# Nanobody recognition of ribosomal protein bS20

The target is small ribosomal subunit protein bS20 from Bdellovibrionota: MANHKSSEKRAKQDIKKNLVNKTNESKMKTSVKKVRDAVTAGDKTAAGEFFKAAQAELRKLAKTGVIKLNTAARRTARLAAQVNGVK

The starting binder is a 118-residue nanobody: QVQLVESGGGLVQAGGSLRLSCAASRSIFSDNIIGWYRQAPGKQRELVADIDDSGFIRYADSVKGRFTIARDNAKNTAYLQMNSLKPEDTAVYYCNAWSEDDLNFDLWGQGTQVTVSS

The predicted pose of the binder on its target:
Amino acid sequence: MANHKSSEKRAKQDIKKNLVNKTNESKMKTSVKKVRDAVTAGDKTAAGEFFKAAQAELRKLAKTGVIKLNTAARRTARLAAQVNGVK
Amino acid sequence: QVQLVESGGGLVQAGGSLRLSCAASRSIFSDNIIGWYRQAPGKQRELVADIDDSGFIRYADSVKGRFTIARDNAKNTAYLQMNSLKPEDTAVYYCNAWSEDDLNFDLWGQGTQVTVSS
Repeated sequence: MANHKSSEKRAKQDIKKNLVNKTNESKMKTSVKKVRDAVTAGDKTAAGEFFKAAQAELRKLAKTGVIKLNTAARRTARLAAQVNGVK
Repeated sequence: QVQLVESGGGLVQAGGSLRLSCAASRSIFSDNIIGWYRQAPGKQRELVADIDDSGFIRYADSVKGRFTIARDNAKNTAYLQMNSLKPEDTAVYYCNAWSEDDLNFDLWGQGTQVTVSS
């Protein structure tokens, strides 16, 4: 018996995984932009709320291997510093 | 290919000063976060300072008040002025450029040694 079913299953899983990764990456970029916009506006409360969302998206990207754990930690730390610097 | 060039490292006595430079091409330097990291023997690489294109700066607590980061966008060069140096500052210092918008953009220099003797 050839292993064609296993190869087809892997190919379909790769396609689905890539779509999920692109969606999560887009959610992360949107969340980070919202943090930066709130920081520029001087709105610490909104910046803090958007930071929680950005942190969750960065953690998800690290869990799925889209980014390295150290990359997620570094980006999270800089966003936190920007939020804490408001007022 | 590495396109970040550190310079200014060396041997200095405690209490002394050094100024590190990081030269890059405009395409690497523009719109990116430029930072200095250091790694002492047997330790993990740690942030020293970074600066973005809007001028927002971070310092590690261990260097606040002693080190100053600056960027000269006309020369595509970042500087780290290190004053009141301590033996604990002995490390290889790396320049880094990374982007908040491009998760795959993360470039490192080769590093320059800073040694602070007591």

The site is mostly helical and rich in positive charge. Target R74, R75 and R78 form a basic cluster, while K29, K33 and R36 lie along another stretch beside the nonpolar M28 and V32. The binder approaches mainly through its three variable loops, CDR1, CDR2 and CDR3. Numbering is sequential along each chain and follows no antibody scheme.

All structures and outcomes here come from computation, not from measurement. Each trial mutates the working design, the best binder so far, and is compared with it.

## Trial 1: D101L

With D101L, binding to the target rises, per model. The binder's CDR3 aspartate only grazes target K29 and R75, whereas leucine rests against K29, V32 and K33. Binder D50 also gains packing on target R78. Lysine has a long hydrocarbon stem beneath its charge, so two lysines and a valine can plausibly offer leucine a nonpolar seat. D101L enters the working design.

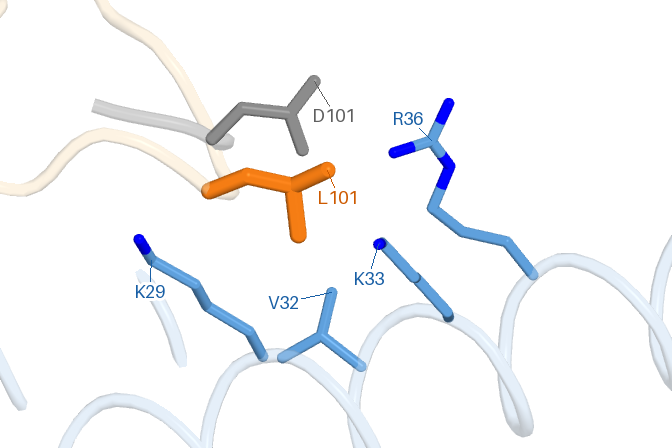
D101L beside target K29, V32, K33 and R36, with the old side chain gray, the new one orange and target residues blue. Throughout, dashed lines are the polar contacts of just the one model drawn; the discussion ignores those that don't recur across predictions.

## Trial 2: L103I

The L103I variant is predicted to bind the target about equally. In CDR3, leucine lies against target E25, M28, I67 and R75, and isoleucine keeps all but M28. An isomer of similar size and greasiness seems to serve as well. The working design retains leucine.

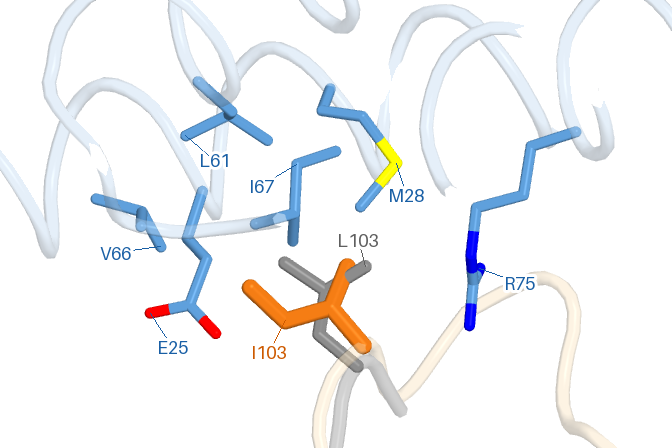
L103I with target E25, M28, I67 and R75.

## Trial 3: I33L

Following I33L, the binder is predicted to bind more weakly. This CDR1 isoleucine packs against target R78, but leucine finds no lasting contact. Shape may be the reason: isoleucine branches at its first side-chain carbon, leucine one carbon farther out. Isoleucine stays.

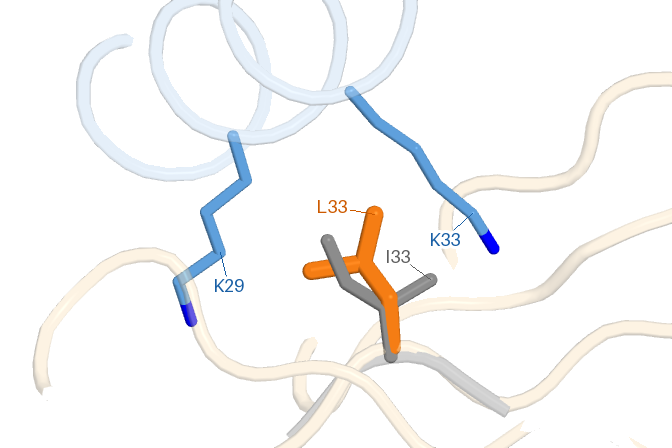
I33L near target K29 and K33, with the old binder laid onto the new pose.

## Trial 4: W98R

With W98R, binding drops sharply, per model. The CDR3 tryptophan lies against target R74, R75 and R78, while the variant has no reliable pose. Aromatic rings pair well with arginine, and replacing one with another positive charge likely brings repulsion into the cluster. The mutation is discarded.

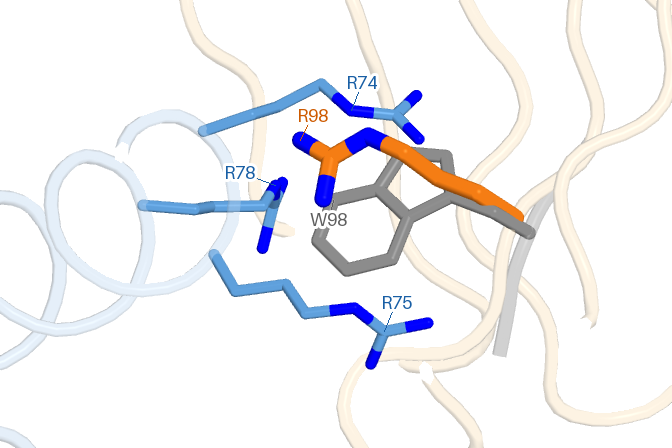
W98R with target R74, R75 and R78, the variant laid onto the earlier design's pose.

## Trial 5: W98Q

The W98Q variant is predicted to bind worse. Glutamine packs against target R75 and hydrogen-bonds to it, but gives up tryptophan's contacts with R74 and R78. Binder N96 also loses its hydrogen bond to R74, and D50 and L103 lose packing on R78 and E25, respectively. A neutral amide seems a poor substitute for a ring, and tryptophan stays.

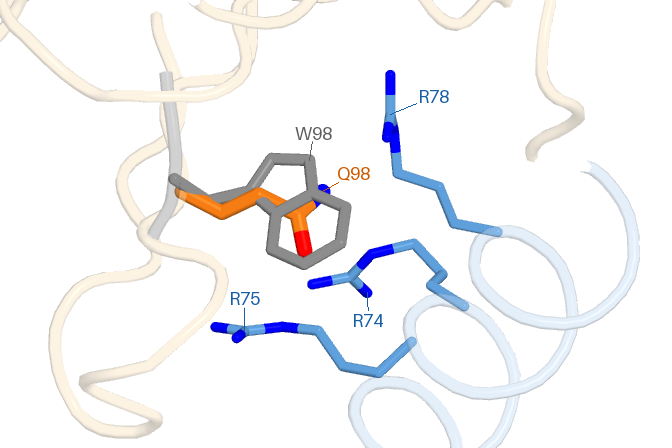
W98Q with target R74, R75 and R78.

## Trial 6: D106N

Following D106N, weaker binding is expected. The CDR3 aspartate forms a salt bridge with target R74, which asparagine reduces to a hydrogen bond. The two side chains are nearly the same shape, so the charge itself appears to matter. Aspartate is retained.

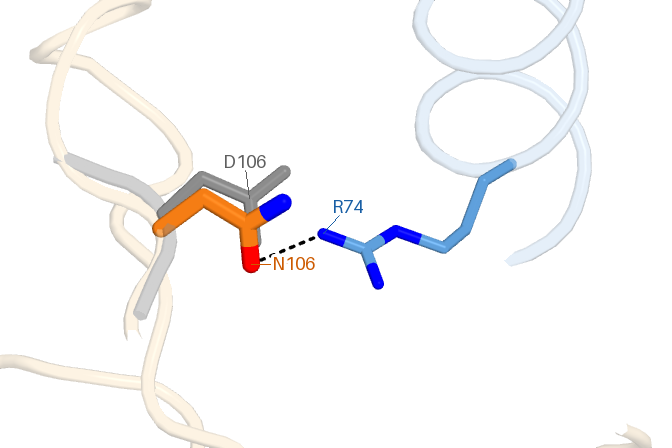
D106N with target R74.

## Trial 7: L101E

With L101E, modelled binding drops. Leucine's packing on target K29, V32 and K33 gives way to glancing contacts with K29, R36 and R75. Like the original aspartate, glutamate forms no salt bridge despite its basic neighbors, suggesting that this spot rewards nonpolar surface. Leucine stays.

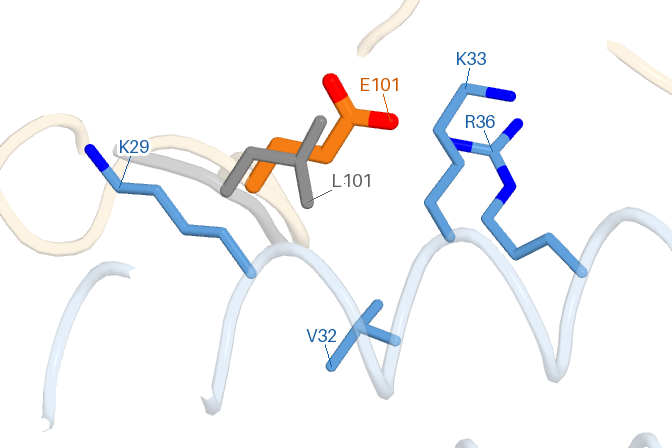
L101E with target K29, V32, K33 and R36.

## Trial 8: F56G and W98Q

The variant carrying F56G and W98Q is expected to bind far worse, and no dependable pose emerges. In the working design, F56 of CDR2 covers target A81 and Q82 and makes a backbone hydrogen bond to R78, while W98 meets the arginine cluster. W98Q alone costs less, so glycine likely adds harm by removing a second ring and loosening the loop. Neither mutation is kept.

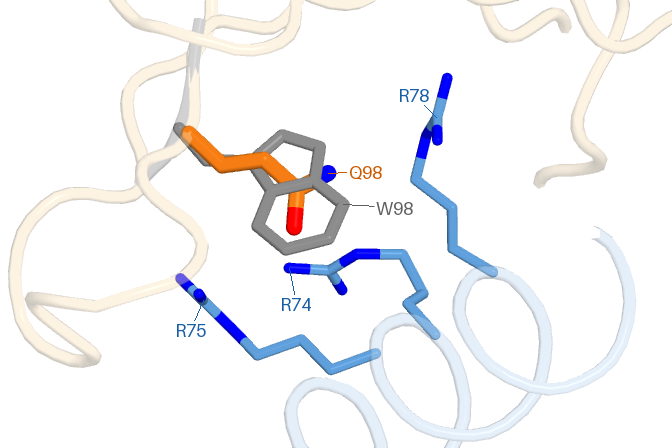
W98Q with target R74, R75 and R78.

## Trial 9: D31K

Following D31K, the binder is predicted to bind about as strongly as before. The CDR1 aspartate merely brushes target R36, and lysine holds no steady contact, although binder D53 gains a salt bridge to R36. Charge reversal may be tolerated because the position is peripheral. The working design is unchanged.

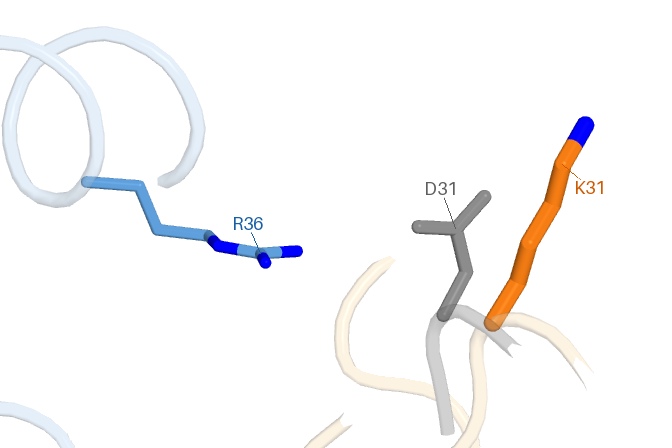
D31K with target R36.

## Trial 10: D31Y

With D31Y, binding rises, per model. Tyrosine gives up aspartate's faint touch on target R36 and makes no persistent contact in this structure. Elsewhere, binder D106 gains a salt bridge to target R75. The benefit may be indirect, since the tyrosine's own contacts do not explain it. D31Y is carried forward.

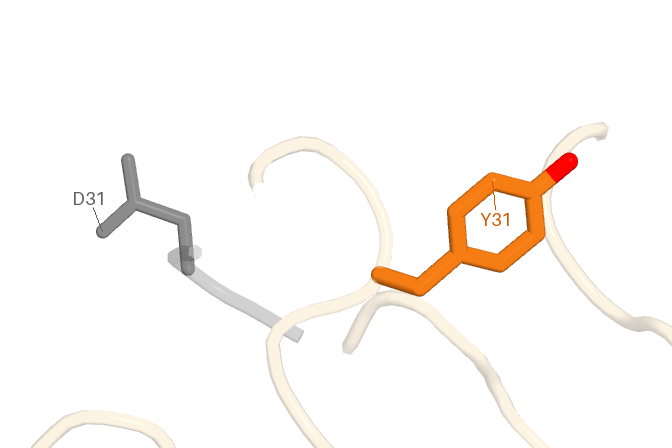
D31Y with the old binder laid onto the new pose and no target residue close enough to draw.

## Trial 11: D50Y and I51K

The variant with D50Y and I51K is predicted to bind much worse, and it cannot be placed confidently on the target. In CDR2, D50 packs against target R78 and forms a salt bridge with it, while I51 hardly reaches R78. Losing the acid and adding a positive charge nearby could both hurt, but their effects cannot be separated. Both are discarded.

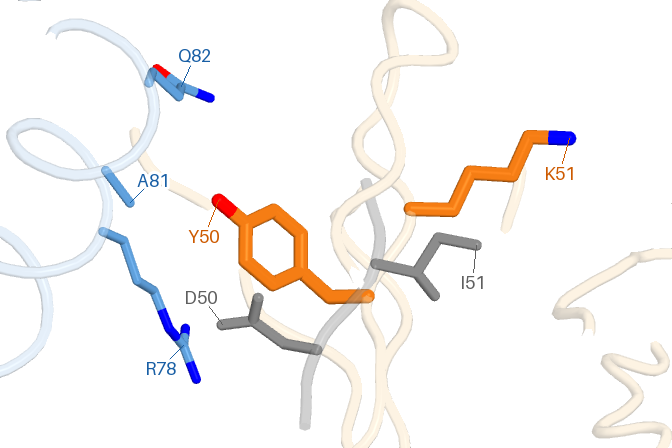
D50Y and I51K with target R78, A81 and Q82.

## Trial 12: L103R

Following L103R, far weaker binding is predicted. Arginine gains a salt bridge to target E25, plus packing on V66 and a hydrogen bond to its backbone. It keeps I67 but loses leucine's contacts with M28 and R75, and binder D106 loses its bridge to R75. The new polar bonds apparently cannot offset placing a positive charge in a partly nonpolar site near R75. Leucine stays.

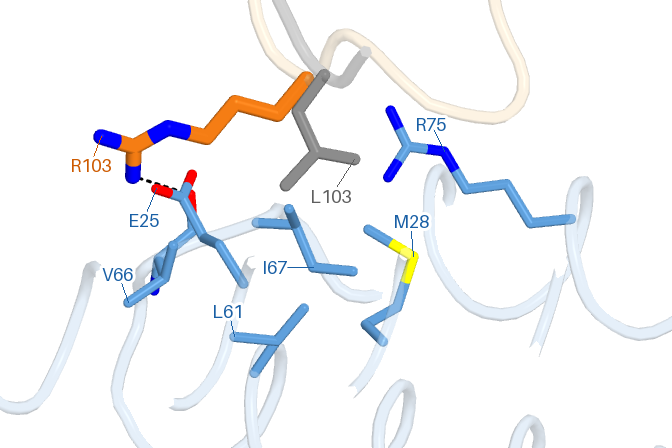
L103R with target E25, M28, V66, I67 and R75.

## Trial 13: D50E and F56Y

With D50E and F56Y, binding holds steady, per model. Glutamate preserves the packing and salt bridge with target R78. Tyrosine rests on R78 and Q82, without phenylalanine's A81 contact or backbone hydrogen bond. Binder D52 loses packing on R78 and E100 a hydrogen bond to Q82, while binder R58 no longer holds its like charge near R78. Small gains and losses may cancel, and neither mutation is adopted.

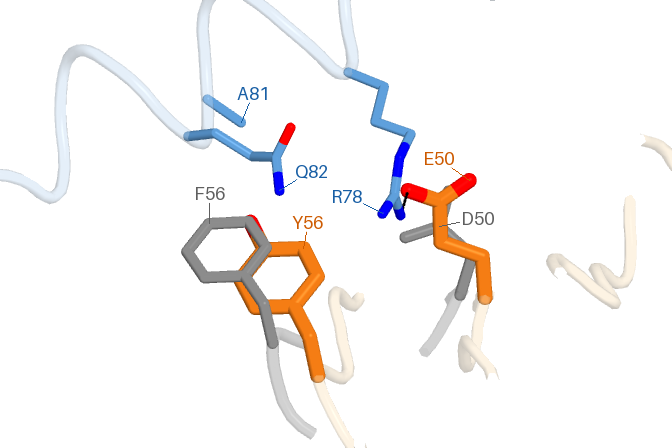
F56Y and D50E with target R78, A81 and Q82.

## Trial 14: F56N and L101E

The variant with F56N and L101E is computed to bind far worse. Asparagine keeps none of phenylalanine's contacts with target R78, A81 and Q82. Glutamate abandons leucine's seat on V32 and K33 and only skims R75 and R78. L101E was already unfavorable in an earlier background, and losing a second nonpolar contact plausibly compounds the damage. Both are set aside.

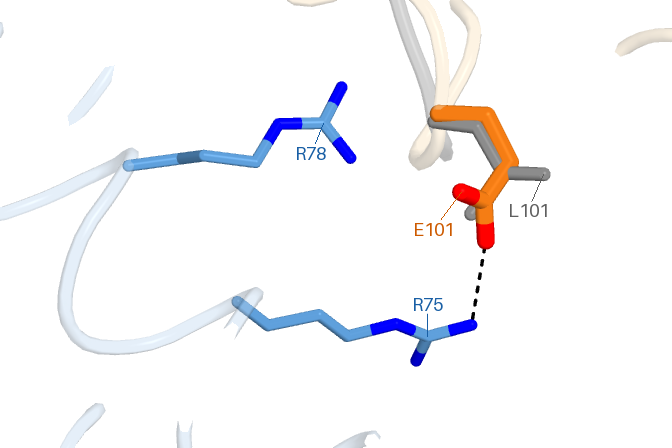
L101E near target R75 and R78, with the old binder laid onto the new pose.

## Trial 15: I33V and W98Y

Following I33V and W98Y, the binder is expected to bind more strongly. Valine shares isoleucine's early branch and keeps its packing on target R78. Tyrosine lies against R75, where tryptophan in the working design reaches both R75 and R78. The contacts do not explain the gain, and neither mutation can be credited alone. Both enter the working design.

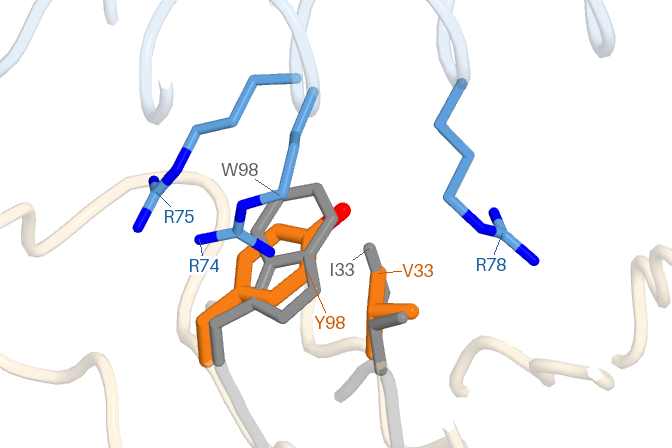
W98Y and I33V with target R74, R75 and R78.

## Trial 16: Y31E and Y98D

With Y31E and Y98D, modelled binding falls steeply. In the current working design, Y31 packs against target K33 and R36, and glutamate loses that hold. D98 keeps tyrosine's contact with R75 and adds a salt bridge, while binder D106 loses its own bridge to R75.

Binder E100 gains a bridge to target R78, D102 a backbone hydrogen bond to R75, and L103 packing on V66. These additions seemingly cannot replace the rings, though the blame cannot be divided between the mutations. Both tyrosines stay.

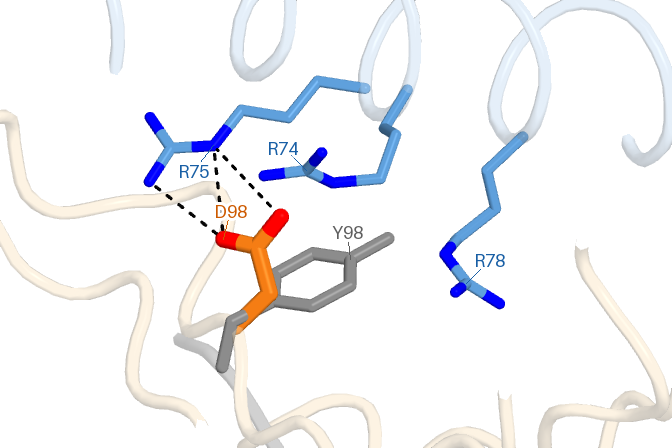
Y98D with target R74, R75 and R78.

## Trial 17: I57Y

The I57Y variant is expected to bind about equally. Both side chains at this CDR2 position only graze target R78, so the ring seems to find little to engage. Isoleucine is retained.

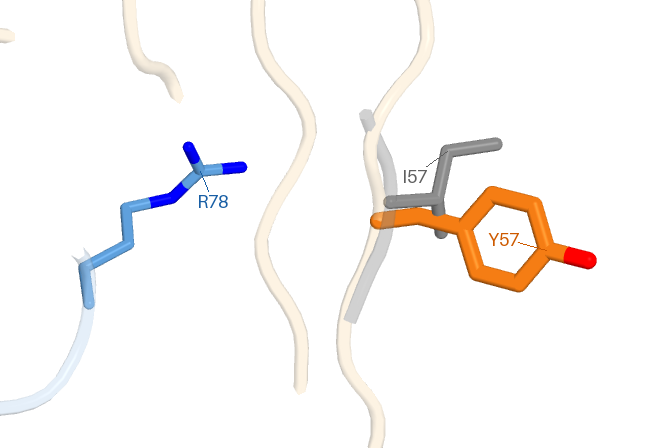
I57Y with target R78.

## The resulting design

The best design, from trial 15, carries D31Y, I33V, W98Y and D101L. It is predicted to bind far better than the starting nanobody, with a confidently modelled interface.

Its sequence is: QVQLVESGGGLVQAGGSLRLSCAASRSIFSYNVIGWYRQAPGKQRELVADIDDSGFIRYADSVKGRFTIARDNAKNTAYLQMNSLKPEDTAVYYCNAYSELDLNFDLWGQGTQVTVSS

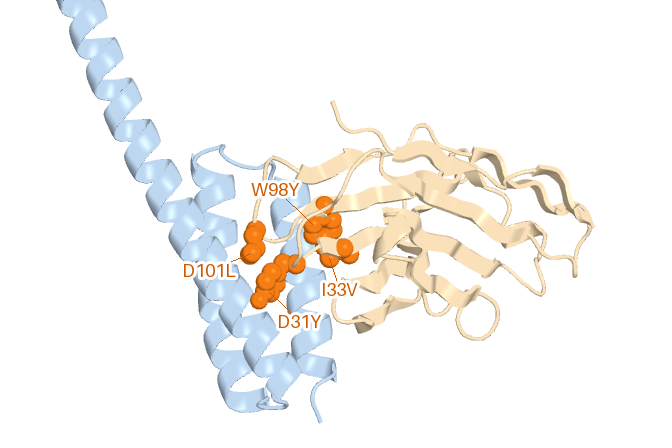
The whole final complex, with the target pale blue, the binder pale orange and side chains that differ from the start as orange spheres.

## What the target wants from a binder

The predictions favor acids placed to meet the target's arginines. Binder D50 and D52 pair with R78, D106 with R74 and R75, and D53 and E100 with R36. Of these, only D106 is tested alone, and there the charge appears important.

Around these pairs, the predictions favor rings and aliphatic side chains. Aromatics suit binder position 98 against target R75, position 56 near A81 and Q82, and position 31 beside K33 and R36. Leucine suits position 101 on K29, V32 and K33. Leucine or isoleucine serves at 103, against I67, and an early-branching valine or isoleucine serves at 33, against R78.

The changes to avoid, as modelled, are arginine at 98 or 103, leucine at 33, an acid at 101, removal of the charge at 106, and loss of the rings at 56 or 98. Even on this basic surface, a new salt bridge is not expected to pay reliably when it costs well-placed packing.